# Interface mutations in a minibinder against a Bacteroidota phosphotyrosine phosphatase domain

## The target surface and the starting design

The target was a phosphotyrosine protein phosphatase I domain-containing protein from Bacteroidota. The binder, a 74-residue minibinder, covered a surface made of three parts: a short strand, the loops on either side of it, and a helix near the end of the chain. All structures were modelled, and every reported effect on binding comes from a computed interface score, not from an experiment.

Target sequence: MSALKIIFLCSGDQLCRGLIAQNILRAIDEKLEVYTSGIPPLCALSGERTDAMKKLGYEIDADGLKPFDEYLDVEFDYLITLSHGVRDQLKKYPCNYKMKLHMEFTDFCVGETTEPDALELFRKIRDEIENELGYFYYHILNSA

Starting design: LNDGKMMTREELLALRAEYPENGPAYFLITQMIYALEEDDPEVKAREYRAGQRALIKYLERYRREHGGRLPLRR

Predicted complex (target, then binder):
């Protein structure tokens, strides 16, 4: 039995969405191999963004993030893009996947913000991601 | 829904509007709409059919559980 490989692909300045999605999907099914990466180039996550995500209970390993170039030899069962611009950029990469999907979520693009409003925005985005990943998991991935 | 040809974007948008935005059918039809944006015909067909199969399966199960009714917005 081989584990399904799933990657969330964001723009490099929007990695928080992918990391939240990764945490949620792993919690739904721990047998899945779930990855997150970004194109174009990765931006460093701010300490304030990682702090907000930790307050939501997510584990963040910013040092473990790899550029998408390191995944080109991996065959993913699902490649899920989380921003519209990434879909166009993906055409430039000779990557391997069995199925590609796209999901759109509320944009929180001001990553340097640390307000209590930022935590509430992260909760809203989490709820959106939970809904979409539930639909994906129960109706696409586990629909047999 | 059971046509061997892909529906057009306009037809899919009209179909999607019949379902609640926060439900599985809306999500699955949205994936079919995204599939139409692919340039490679093989990728387009594969992604469209995956969404289509999932949608049909969900709707058939829903009908069995709800007296033949569909999960329409109204």
């Amino acid at each position: 039995m081989s584990a399904l490989k799933i990657i969330f692909l964001c723009s490099g300045d929007q990695l928080c969405r992918g990391l939240i999605a990764q945490n949620i999907l792993r919690a739904i099914d721990e047998k899945l191999e779930v990855y997150t990466s970004g194109i174009p180039p990765l931006c460093a996550l701010s300490g304030e963004r990682t702090d907000a995500m930790k307050k939501l209970g997510y584990e963040i390993d910013a040092d473990g993030l790899k550029p998408f170039d390191e995944y080109l030899d991996v065959e993913f069962d699902y490649l899920i893009t989380l921003s519209h611009g990434v879909r166009d950029q993906l055409k430039k990469y000779p990557c391997n996947y069995k199925m590609k999907l796209h999901m759109e979520f509320t944009d929180f693009c001001v990553g340097e913000t640390t307000e209590p409003d930022a935590l509430e925005l992260f909760r809203k985005i989490r709820d959106e991601i939970e809904n979409e990943l539930g639909y994906f998991y129960y109706h696409i991935l586990n629909s047999a | 829904l059971n046509d061997g040809k892909m529906m057009t974007r306009e037809e899919l948008l009209a179909l999607r509007a019949e379902y609640p935005e926060n439900g599985p059918a809306y999500f699955l039809i949205t994936q079919m709409i995204y599939a139409l944006e692919e340039d490679d015909p093989e990728v387009k067909a594969r992604e469209y059919r995956a969404g289509q199969r999932a949608l049909i399966k969900y709707l058939e199960r829903y009908r069995r559980e709800h007296g033949g009714r569909l999960p329409l917005r109204r």

In the residues named below, numbers above 80 belong to the target and numbers below 70 to the binder.

The target surface had two characters. The strand residues Met99 and Leu101, with Met103 just beyond them, joined Tyr135, Phe136, His139 and Ile140 of the helix to form a largely hydrophobic and aromatic area. Arg87, Lys91 and Lys100 gave the neighbouring edge a positive charge.

The starting design met this surface with two helices. On helix 2, Phe27 sat among Met103, Glu132, Tyr135, Phe136 and Ile140, while Leu28 lay against His139 and Ile140. Farther along, Tyr34 contacted Arg87 and His102, and Glu37, Glu38 and Asp39 formed salt bridges with Arg87, Lys100 and Lys91. Helix 3 contributed Arg46, Glu47 and Ala50 near Met99, and Lys57 and Tyr58 near the end of the target helix.

Each variant was compared with the baseline, the best-ranked design up to that point. A variant replaced the baseline only if it ranked better.

## Glutamine 31 to phenylalanine, arginine 46 to tyrosine, arginine 61 to asparagine

This triple variant ranked far worse than the baseline, which was the starting design. Gln31 on helix 2 had touched Leu101 and used its side chain to hydrogen-bond the backbone of His102. Phe31 reached Met99, Leu101 and Ile140 but lost that bond. Tyr46 kept contact with Met99 but lost arginine's bond to the backbone of Lys98, and Asn61 made no steady contact. The binder also shifted, and Phe27 lost Ile140. Added hydrophobic contact probably did not repay the lost polar bonds, though the three mutations cannot be separated.

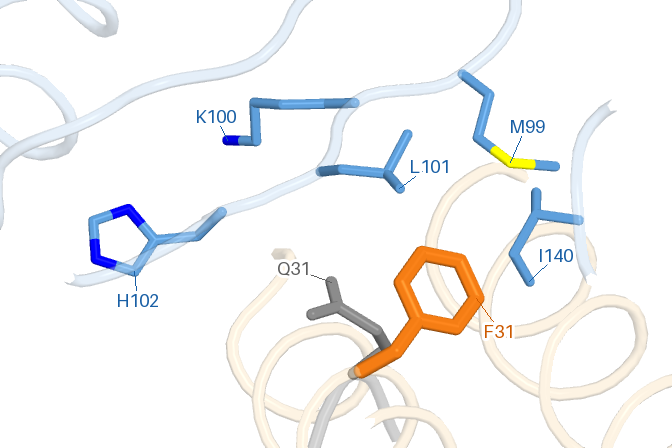
Glutamine 31 to phenylalanine, with the old side chain in gray, the new one in orange and target residues Met99, Lys100, Leu101, His102 and Ile140 in blue. In every panel, a dashed line is a polar contact in that particular model; the description keeps to bonds found in a majority of the models.

## Arginine 61 to glutamate

This single mutation was predicted to be harmless, ranking about level with the baseline. Arg61, on helix 3, had only grazed His139, and Glu61 made no steady contact. Reversing the charge probably mattered little because the side chain had so slight a role.

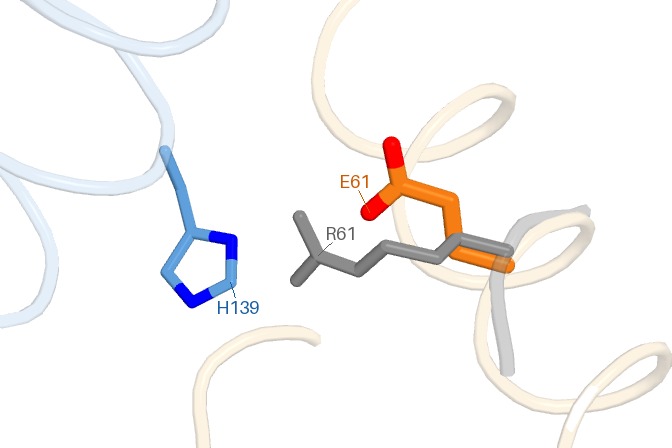
Arginine 61 to glutamate, near target residue His139.

## Phenylalanine 27 to isoleucine, tyrosine 34 to leucine, glutamate 47 to phenylalanine

The variant ranked far worse. In the baseline, Phe27 filled the hydrophobic area, Tyr34 contacted Arg87 and His102, and Glu47 paired with Lys100. The variant could not be placed reliably on the target, so its new contacts cannot be read. The mutations removed two aromatic rings and one negative charge, all plausible losses here, but none can be singled out.

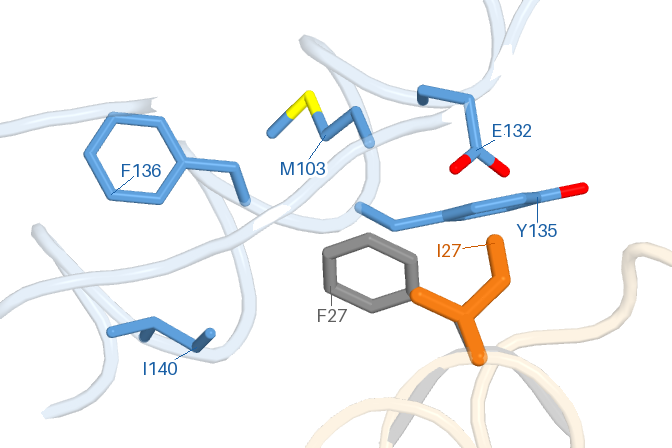
Phenylalanine 27 to isoleucine, with the variant laid onto the earlier design's pose beside target residues Met103, Glu132, Tyr135, Phe136 and Ile140.

## Phenylalanine 27 to leucine

Alone, this mutation was predicted to be strongly harmful. Leu27 still touched Met103, Glu132 and Ile140 but no longer reached Tyr135 or Phe136. The binder shifted, costing Asn22 its backbone bond to Tyr135 and Gln31 its bond to His102. New contacts from Asn22 to Glu132 and from Glu47 to Tyr97 did not compensate. The likely reason is that leucine is smaller than phenylalanine and lacks the ring that faced the target's aromatic residues.

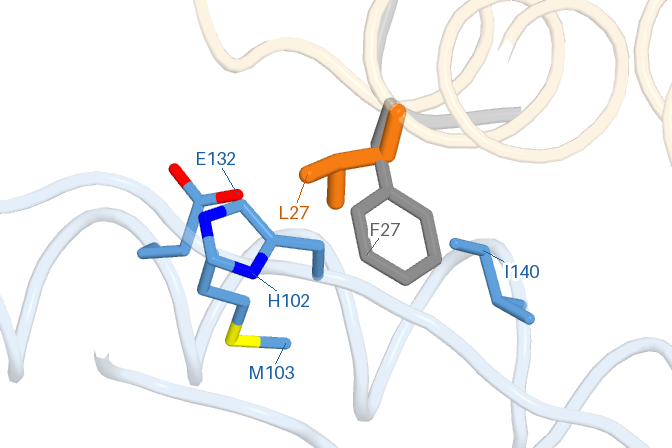
Phenylalanine 27 to leucine, with the old binder laid onto the new pose beside target residues His102, Met103, Glu132 and Ile140.

## Glycine 23 to valine

This variant ranked far worse. Gly23 lies in the loop before helix 2, where it made only marginal contact with Tyr135. With valine there, no dependable placement was obtained. Valine is bulkier and more rigid than glycine, so the loop may not have accommodated it.

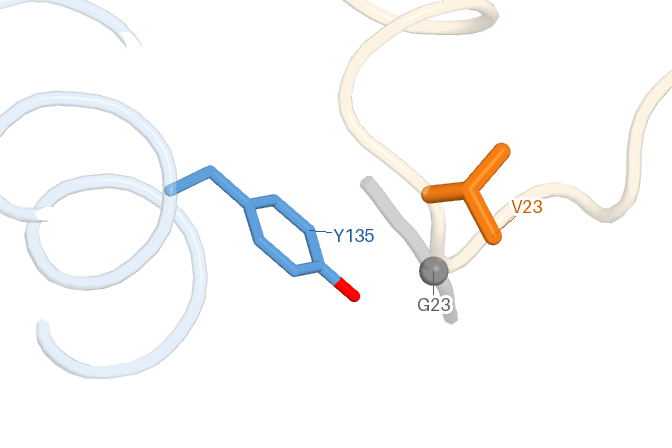
Glycine 23 to valine, near target residue Tyr135.

## Glutamine 31 to asparagine

Asparagine at position 31 ranked worse than the baseline. Its own contacts survived: Asn31 still touched Leu101 and hydrogen-bonded the backbone of His102. The change appeared at Phe27, which lost Glu132, Tyr135 and Phe136 and gained only Leu101. Asparagine is the shorter side chain, and keeping the same contacts may have come at the expense of Phe27.

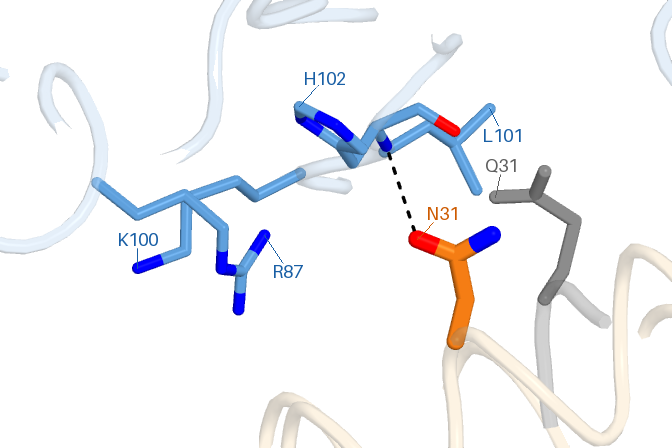
Glutamine 31 to asparagine, with target residues Arg87, Lys100, Leu101 and His102.

## Alanine 54 to asparagine

This mutation ranked better, and the variant became the new baseline. Ala54, on the face of helix 3 near the end of the target helix, had made only marginal contact with His139 and Ile140. Asn54 settled against Ile140, although Leu28 lost its contact with His139. The larger side chain probably helped by filling space that alanine had left open.

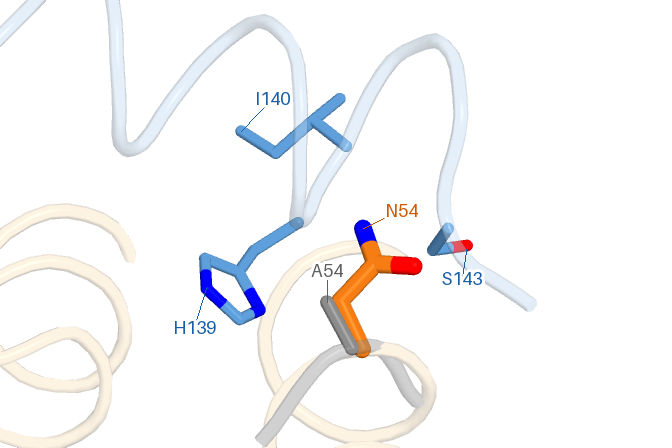
Alanine 54 to asparagine, near target residues His139, Ile140 and Ser143.

## Leucine 28 to isoleucine

Exchanging one hydrophobic residue for another at position 28 left the ranking about the same. Leu28 had rested on Ile140, whereas Ile28 had only slight contact with His139. The contacts alone would have suggested some loss. The similar size and hydrophobicity of the two residues may explain why the mutation was predicted to be harmless.

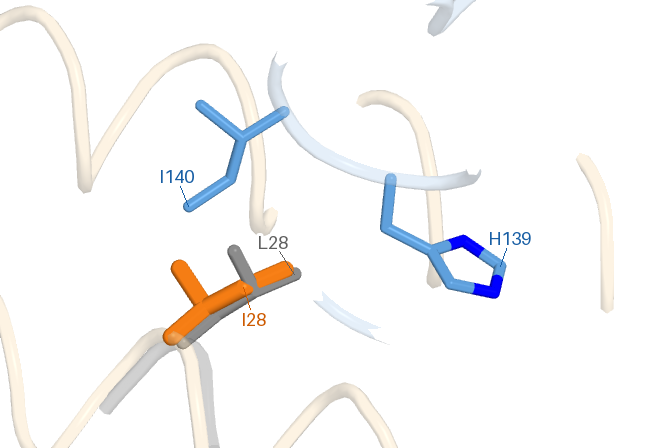
Leucine 28 to isoleucine, near target residues His139 and Ile140.

## Aspartate 39 to tyrosine

The variant ranked worse. Asp39, in the loop after helix 2, had formed a salt bridge with Lys91, and Tyr39 made no steady contact. Other contacts disappeared too: Gln31 with Leu101, Tyr34 with Arg87, and Arg46 with the backbone of Lys98. Because the losses spread so far, the missing charge pair is probably not the whole explanation, and tyrosine's bulk may have contributed.

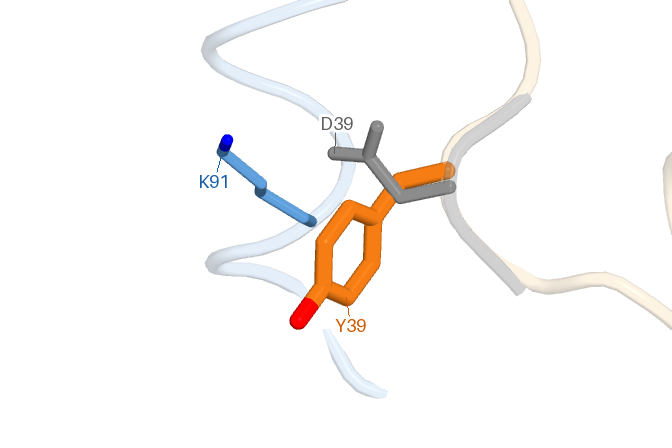
Aspartate 39 to tyrosine, near target residue Lys91.

## Glycine 23 to serine, valine 43 to alanine, glycine 51 to leucine

Together these mutations ranked better, and all three were carried into the new baseline. Ser23 kept the backbone bond to Tyr135 that Gly23 had made, and Asn22 gained a side-chain bond to the same residue. Ala43 lost only a marginal contact with Tyr97. On helix 3, Gly51 had touched nothing, whereas Leu51 reached Met99 and Ile140. Arg46 lost its contacts with Lys98 and Met99, while Glu47 gained a bond to the backbone of Lys100. The new hydrophobic contact from Leu51 is a plausible source of the gain, but the variant does not isolate it.

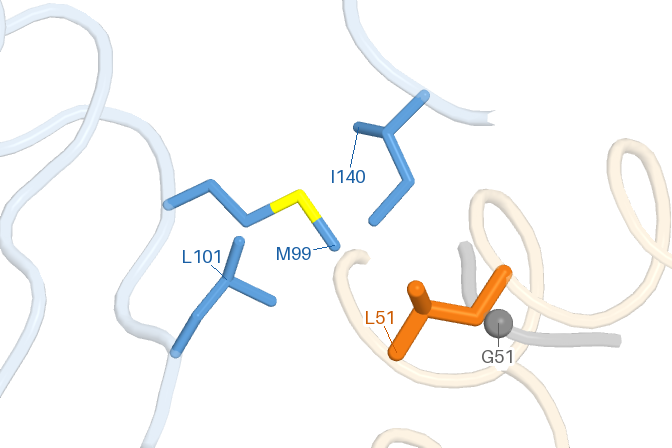
Glycine 51 to leucine, with target residues Met99, Leu101 and Ile140.

## Tyrosine 34 to glutamate, glutamate 37 to lysine, glutamate 47 to arginine

This variant ranked far worse and gave no trustworthy placement. The baseline had Tyr34 against Arg87 and His102, Glu37 in a salt bridge with Arg87, and Glu47 bonded to the backbone of Lys100. Two of the mutations put positive charge beside a positive part of the target, where repulsion would be expected. The third removed an aromatic ring, and the separate effects remain unknown.

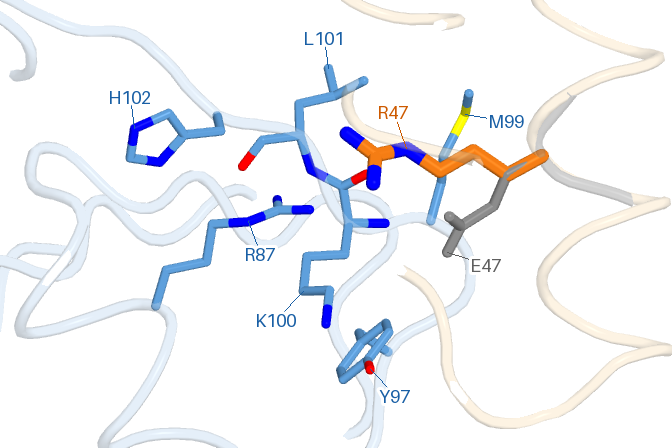
Glutamate 47 to arginine, with the variant laid onto the earlier design's pose beside target residues Arg87, Tyr97, Met99, Lys100, Leu101 and His102.

## Glutamate 38 to proline

Proline at position 38 ranked worse. Glu38, in the loop after helix 2, had formed a salt bridge with Lys100, and Pro38 made no steady contact. Asp39 also lost its salt bridge with Lys91, and Leu51 its contact with Met99. Proline carries no charge to offer a lysine, which probably accounts for part of the drop.

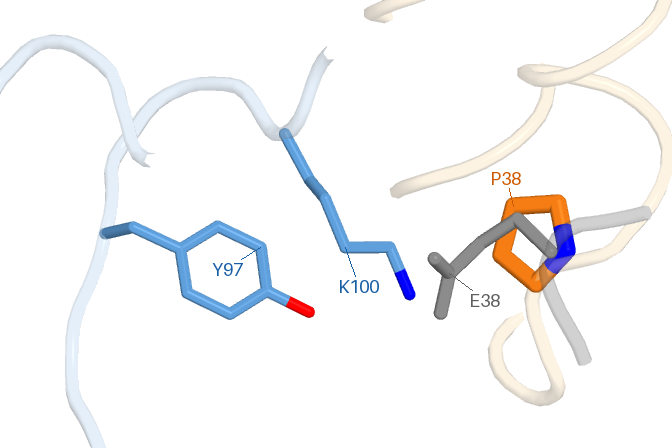
Glutamate 38 to proline, near target residues Tyr97 and Lys100.

## Serine 23 to valine, leucine 28 to histidine, glutamate 37 to glutamine

The combination was predicted to be strongly harmful, and the modelled complex was too uncertain to interpret. Previously, Ser23 had bonded to Tyr135 through its backbone, Leu28 had covered His139 and Ile140, and Glu37 had paired with Arg87. The mutations brought bulk to the loop, polarity to a hydrophobic contact and neutrality to a charge pair. Any of these could have hurt, and the variant does not say which did.

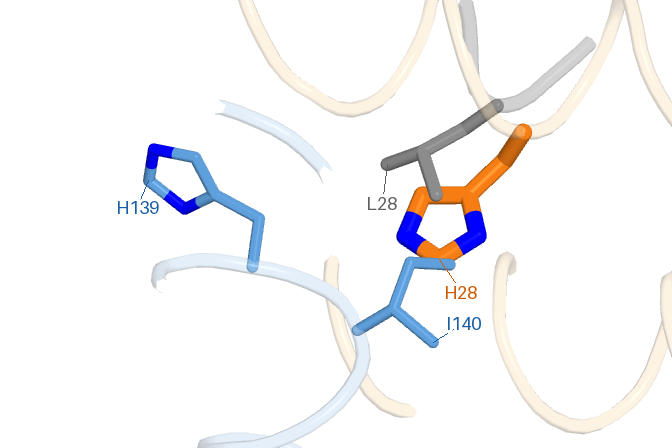
Leucine 28 to histidine, near target residues His139 and Ile140.

## Proline 24 to arginine, leucine 28 to lysine, glutamate 38 to lysine

This variant ranked far worse, again without a reliable placement. Pro24, at the start of helix 2, had rested on Tyr135 and His139, Leu28 on His139 and Ile140, and Glu38 had paired with Lys100. All three replacements were positively charged. They probably suited neither the hydrophobic area nor Lys100, although their shares cannot be divided.

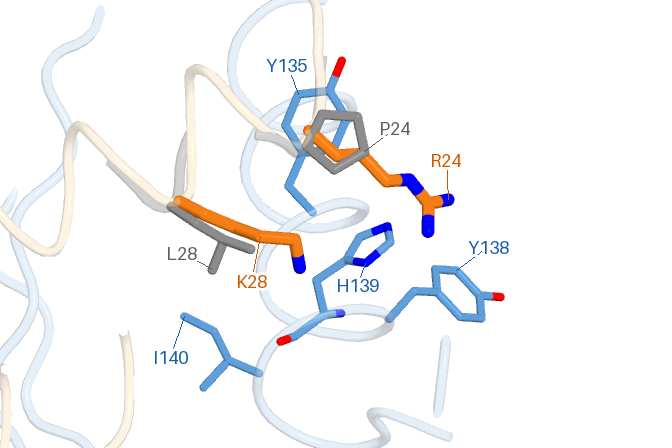
Proline 24 to arginine and leucine 28 to lysine, with the variant laid onto the earlier design's pose beside target residues Tyr135, Tyr138, His139 and Ile140.

## Serine 23 to arginine, glutamate 38 to aspartate, alanine 50 to isoleucine

The variant ranked worse, despite some favourable contacts. Asp38 preserved the salt bridge with Lys100, Ile50 gained contact with Met99, and Arg46 regained its bond to the backbone of Lys98. Arg23, however, only brushed Tyr135 without the former backbone bond, and Asn22 lost its side-chain bond there. The weakened hold on Tyr135 is the likeliest reason, but it remains an inference from a triple mutation.

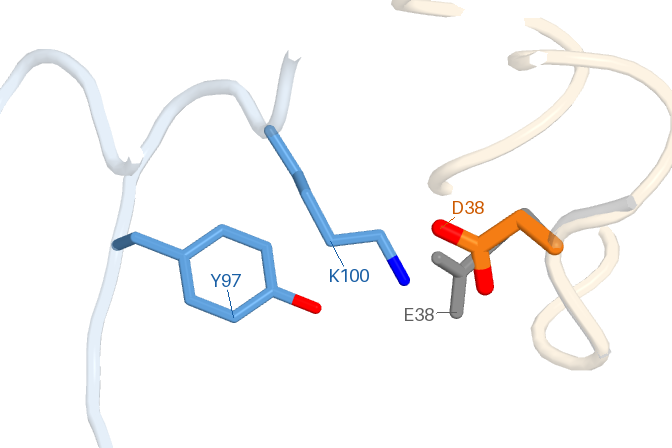
Glutamate 38 to aspartate, near target residues Tyr97 and Lys100.

## Phenylalanine 27 to tryptophan, tyrosine 34 to alanine, asparagine 54 to leucine

This combination ranked far worse, and no firm placement emerged. Phe27 had still occupied the hydrophobic area, Tyr34 had held Arg87 and His102, and Asn54 had come to hydrogen-bond the backbone of His139. Tryptophan is larger than phenylalanine, alanine lacks tyrosine's ring, and leucine cannot make asparagine's side-chain bond. Which change mattered most is unresolved.

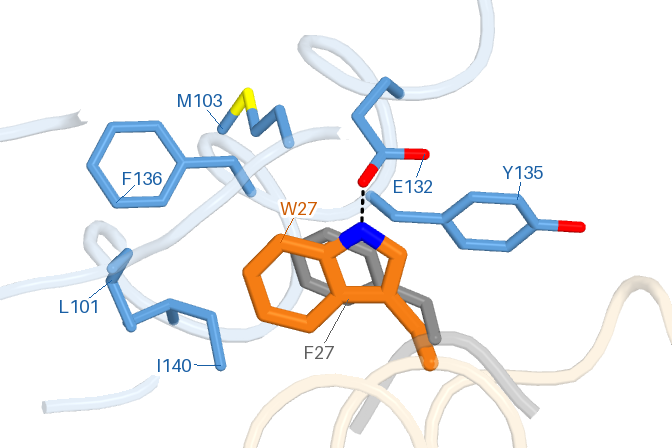
Phenylalanine 27 to tryptophan, with target residues Leu101, Met103, Glu132, Tyr135, Phe136 and Ile140.

## Aspartate 39 to histidine

The ranking stayed about the same. His39 made no steady contact, so the salt bridge between Asp39 and Lys91 was lost without a predicted penalty. That charge pair probably contributed little on its own.

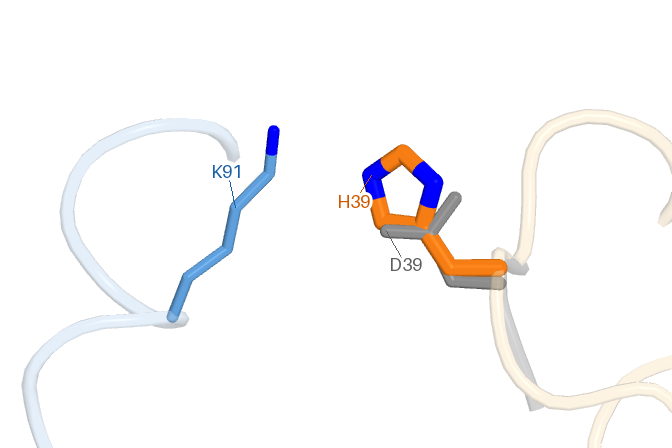
Aspartate 39 to histidine, near target residue Lys91.

## Glutamate 37 to lysine, leucine 51 to threonine, tyrosine 58 to phenylalanine

This variant ranked worse. Lys37 lost the salt bridge with Arg87 and only skimmed that residue and His84, while Glu38 formed a salt bridge with Arg87. Thr51 lost leucine's contacts with Met99 and Ile140. Phe58 still lay against His139, as Tyr58 had. Arg46 gained a bond to the backbone of Lys98, but Glu47 lost its bond to Lys100. The lost charge pair and hydrophobic contact are the likelier causes, without a way to weigh them.

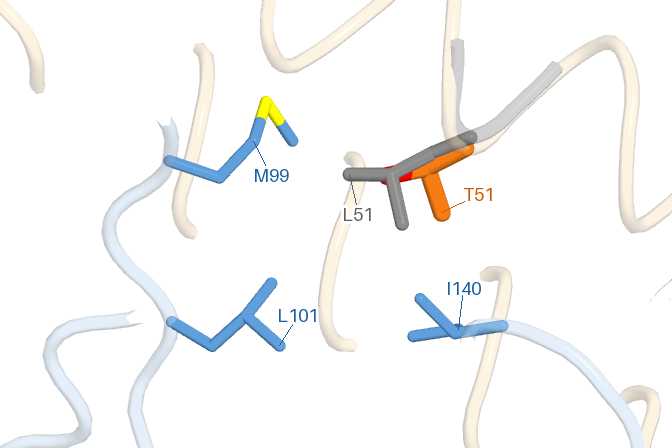
Leucine 51 to threonine, with target residues Met99, Leu101 and Ile140.

## Asparagine 22 to aspartate, tyrosine 34 to aspartate, lysine 57 to phenylalanine

The variant ranked far worse, and its position on the target could not be established. In the baseline, Asn22 had bonded to Tyr135 through both backbone and side chain, Tyr34 had contacted Arg87 and His102, and Lys57 had touched Ala144. Replacing tyrosine with the much smaller aspartate probably gave up contact at Arg87 and His102, but the other two mutations may also have contributed.

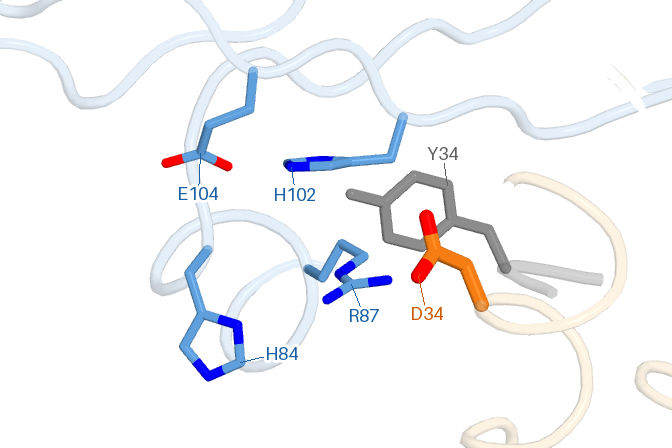
Tyrosine 34 to aspartate, with target residues His84, Arg87, His102 and Glu104.

## The final design

The best-ranked design carried four mutations: glycine 23 to serine, valine 43 to alanine, glycine 51 to leucine and alanine 54 to asparagine. It ranked far better than the starting design, and its interface was modelled with confidence.

Final design: LNDGKMMTREELLALRAEYPENSPAYFLITQMIYALEEDDPEAKAREYRALQRNLIKYLERYRREHGGRLPLRR

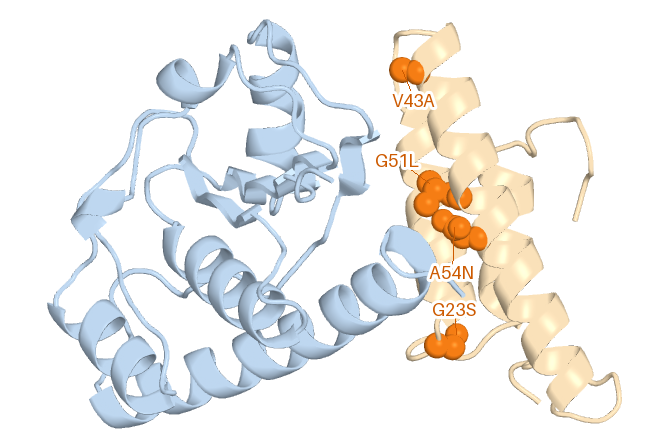
The whole final complex, with the target in pale blue, the binder in pale orange and the side chains that differ from the start as orange spheres.

## What this target wants from a binder

The predictions favored a large aromatic residue where the binder met Met103, Tyr135, Phe136 and Ile140. Phenylalanine 27 filled that role, and leucine alone was strongly harmful. Isoleucine and tryptophan appeared only in failed combinations, so tryptophan remains an open question. Beside it, position 28 favored a hydrophobic residue: isoleucine was harmless, while histidine and lysine were tested only in combinations that ranked far worse.

Position 23, near Tyr135, favored a small residue. Valine was strongly harmful alone, whereas serine was accepted within a better-ranked combination. At position 31, glutamine combined contact with Leu101 and a bond to the backbone of His102, and even asparagine ranked worse.

Facing Arg87 and Lys100, the predictions favored negative charge at positions 37 and 38. The evidence is firmer for 38, where proline alone was harmful; position 37 was changed only in combinations. Asp39 was less critical, since histidine was harmless, but tyrosine there was harmful. Tyrosine 34 was replaced only in combinations, all of which ranked far worse, so keeping it is the cautious choice.

On helix 3, asparagine at position 54 was helpful by itself. Leucine at 51 arrived with a helpful combination, and its loss coincided with a worse ranking, which supports a hydrophobic residue there without proving it. Above all, the predictions advise against bulk in the loop at position 23, a smaller side chain in place of Phe27, and added positive charge facing Arg87 and Lys100.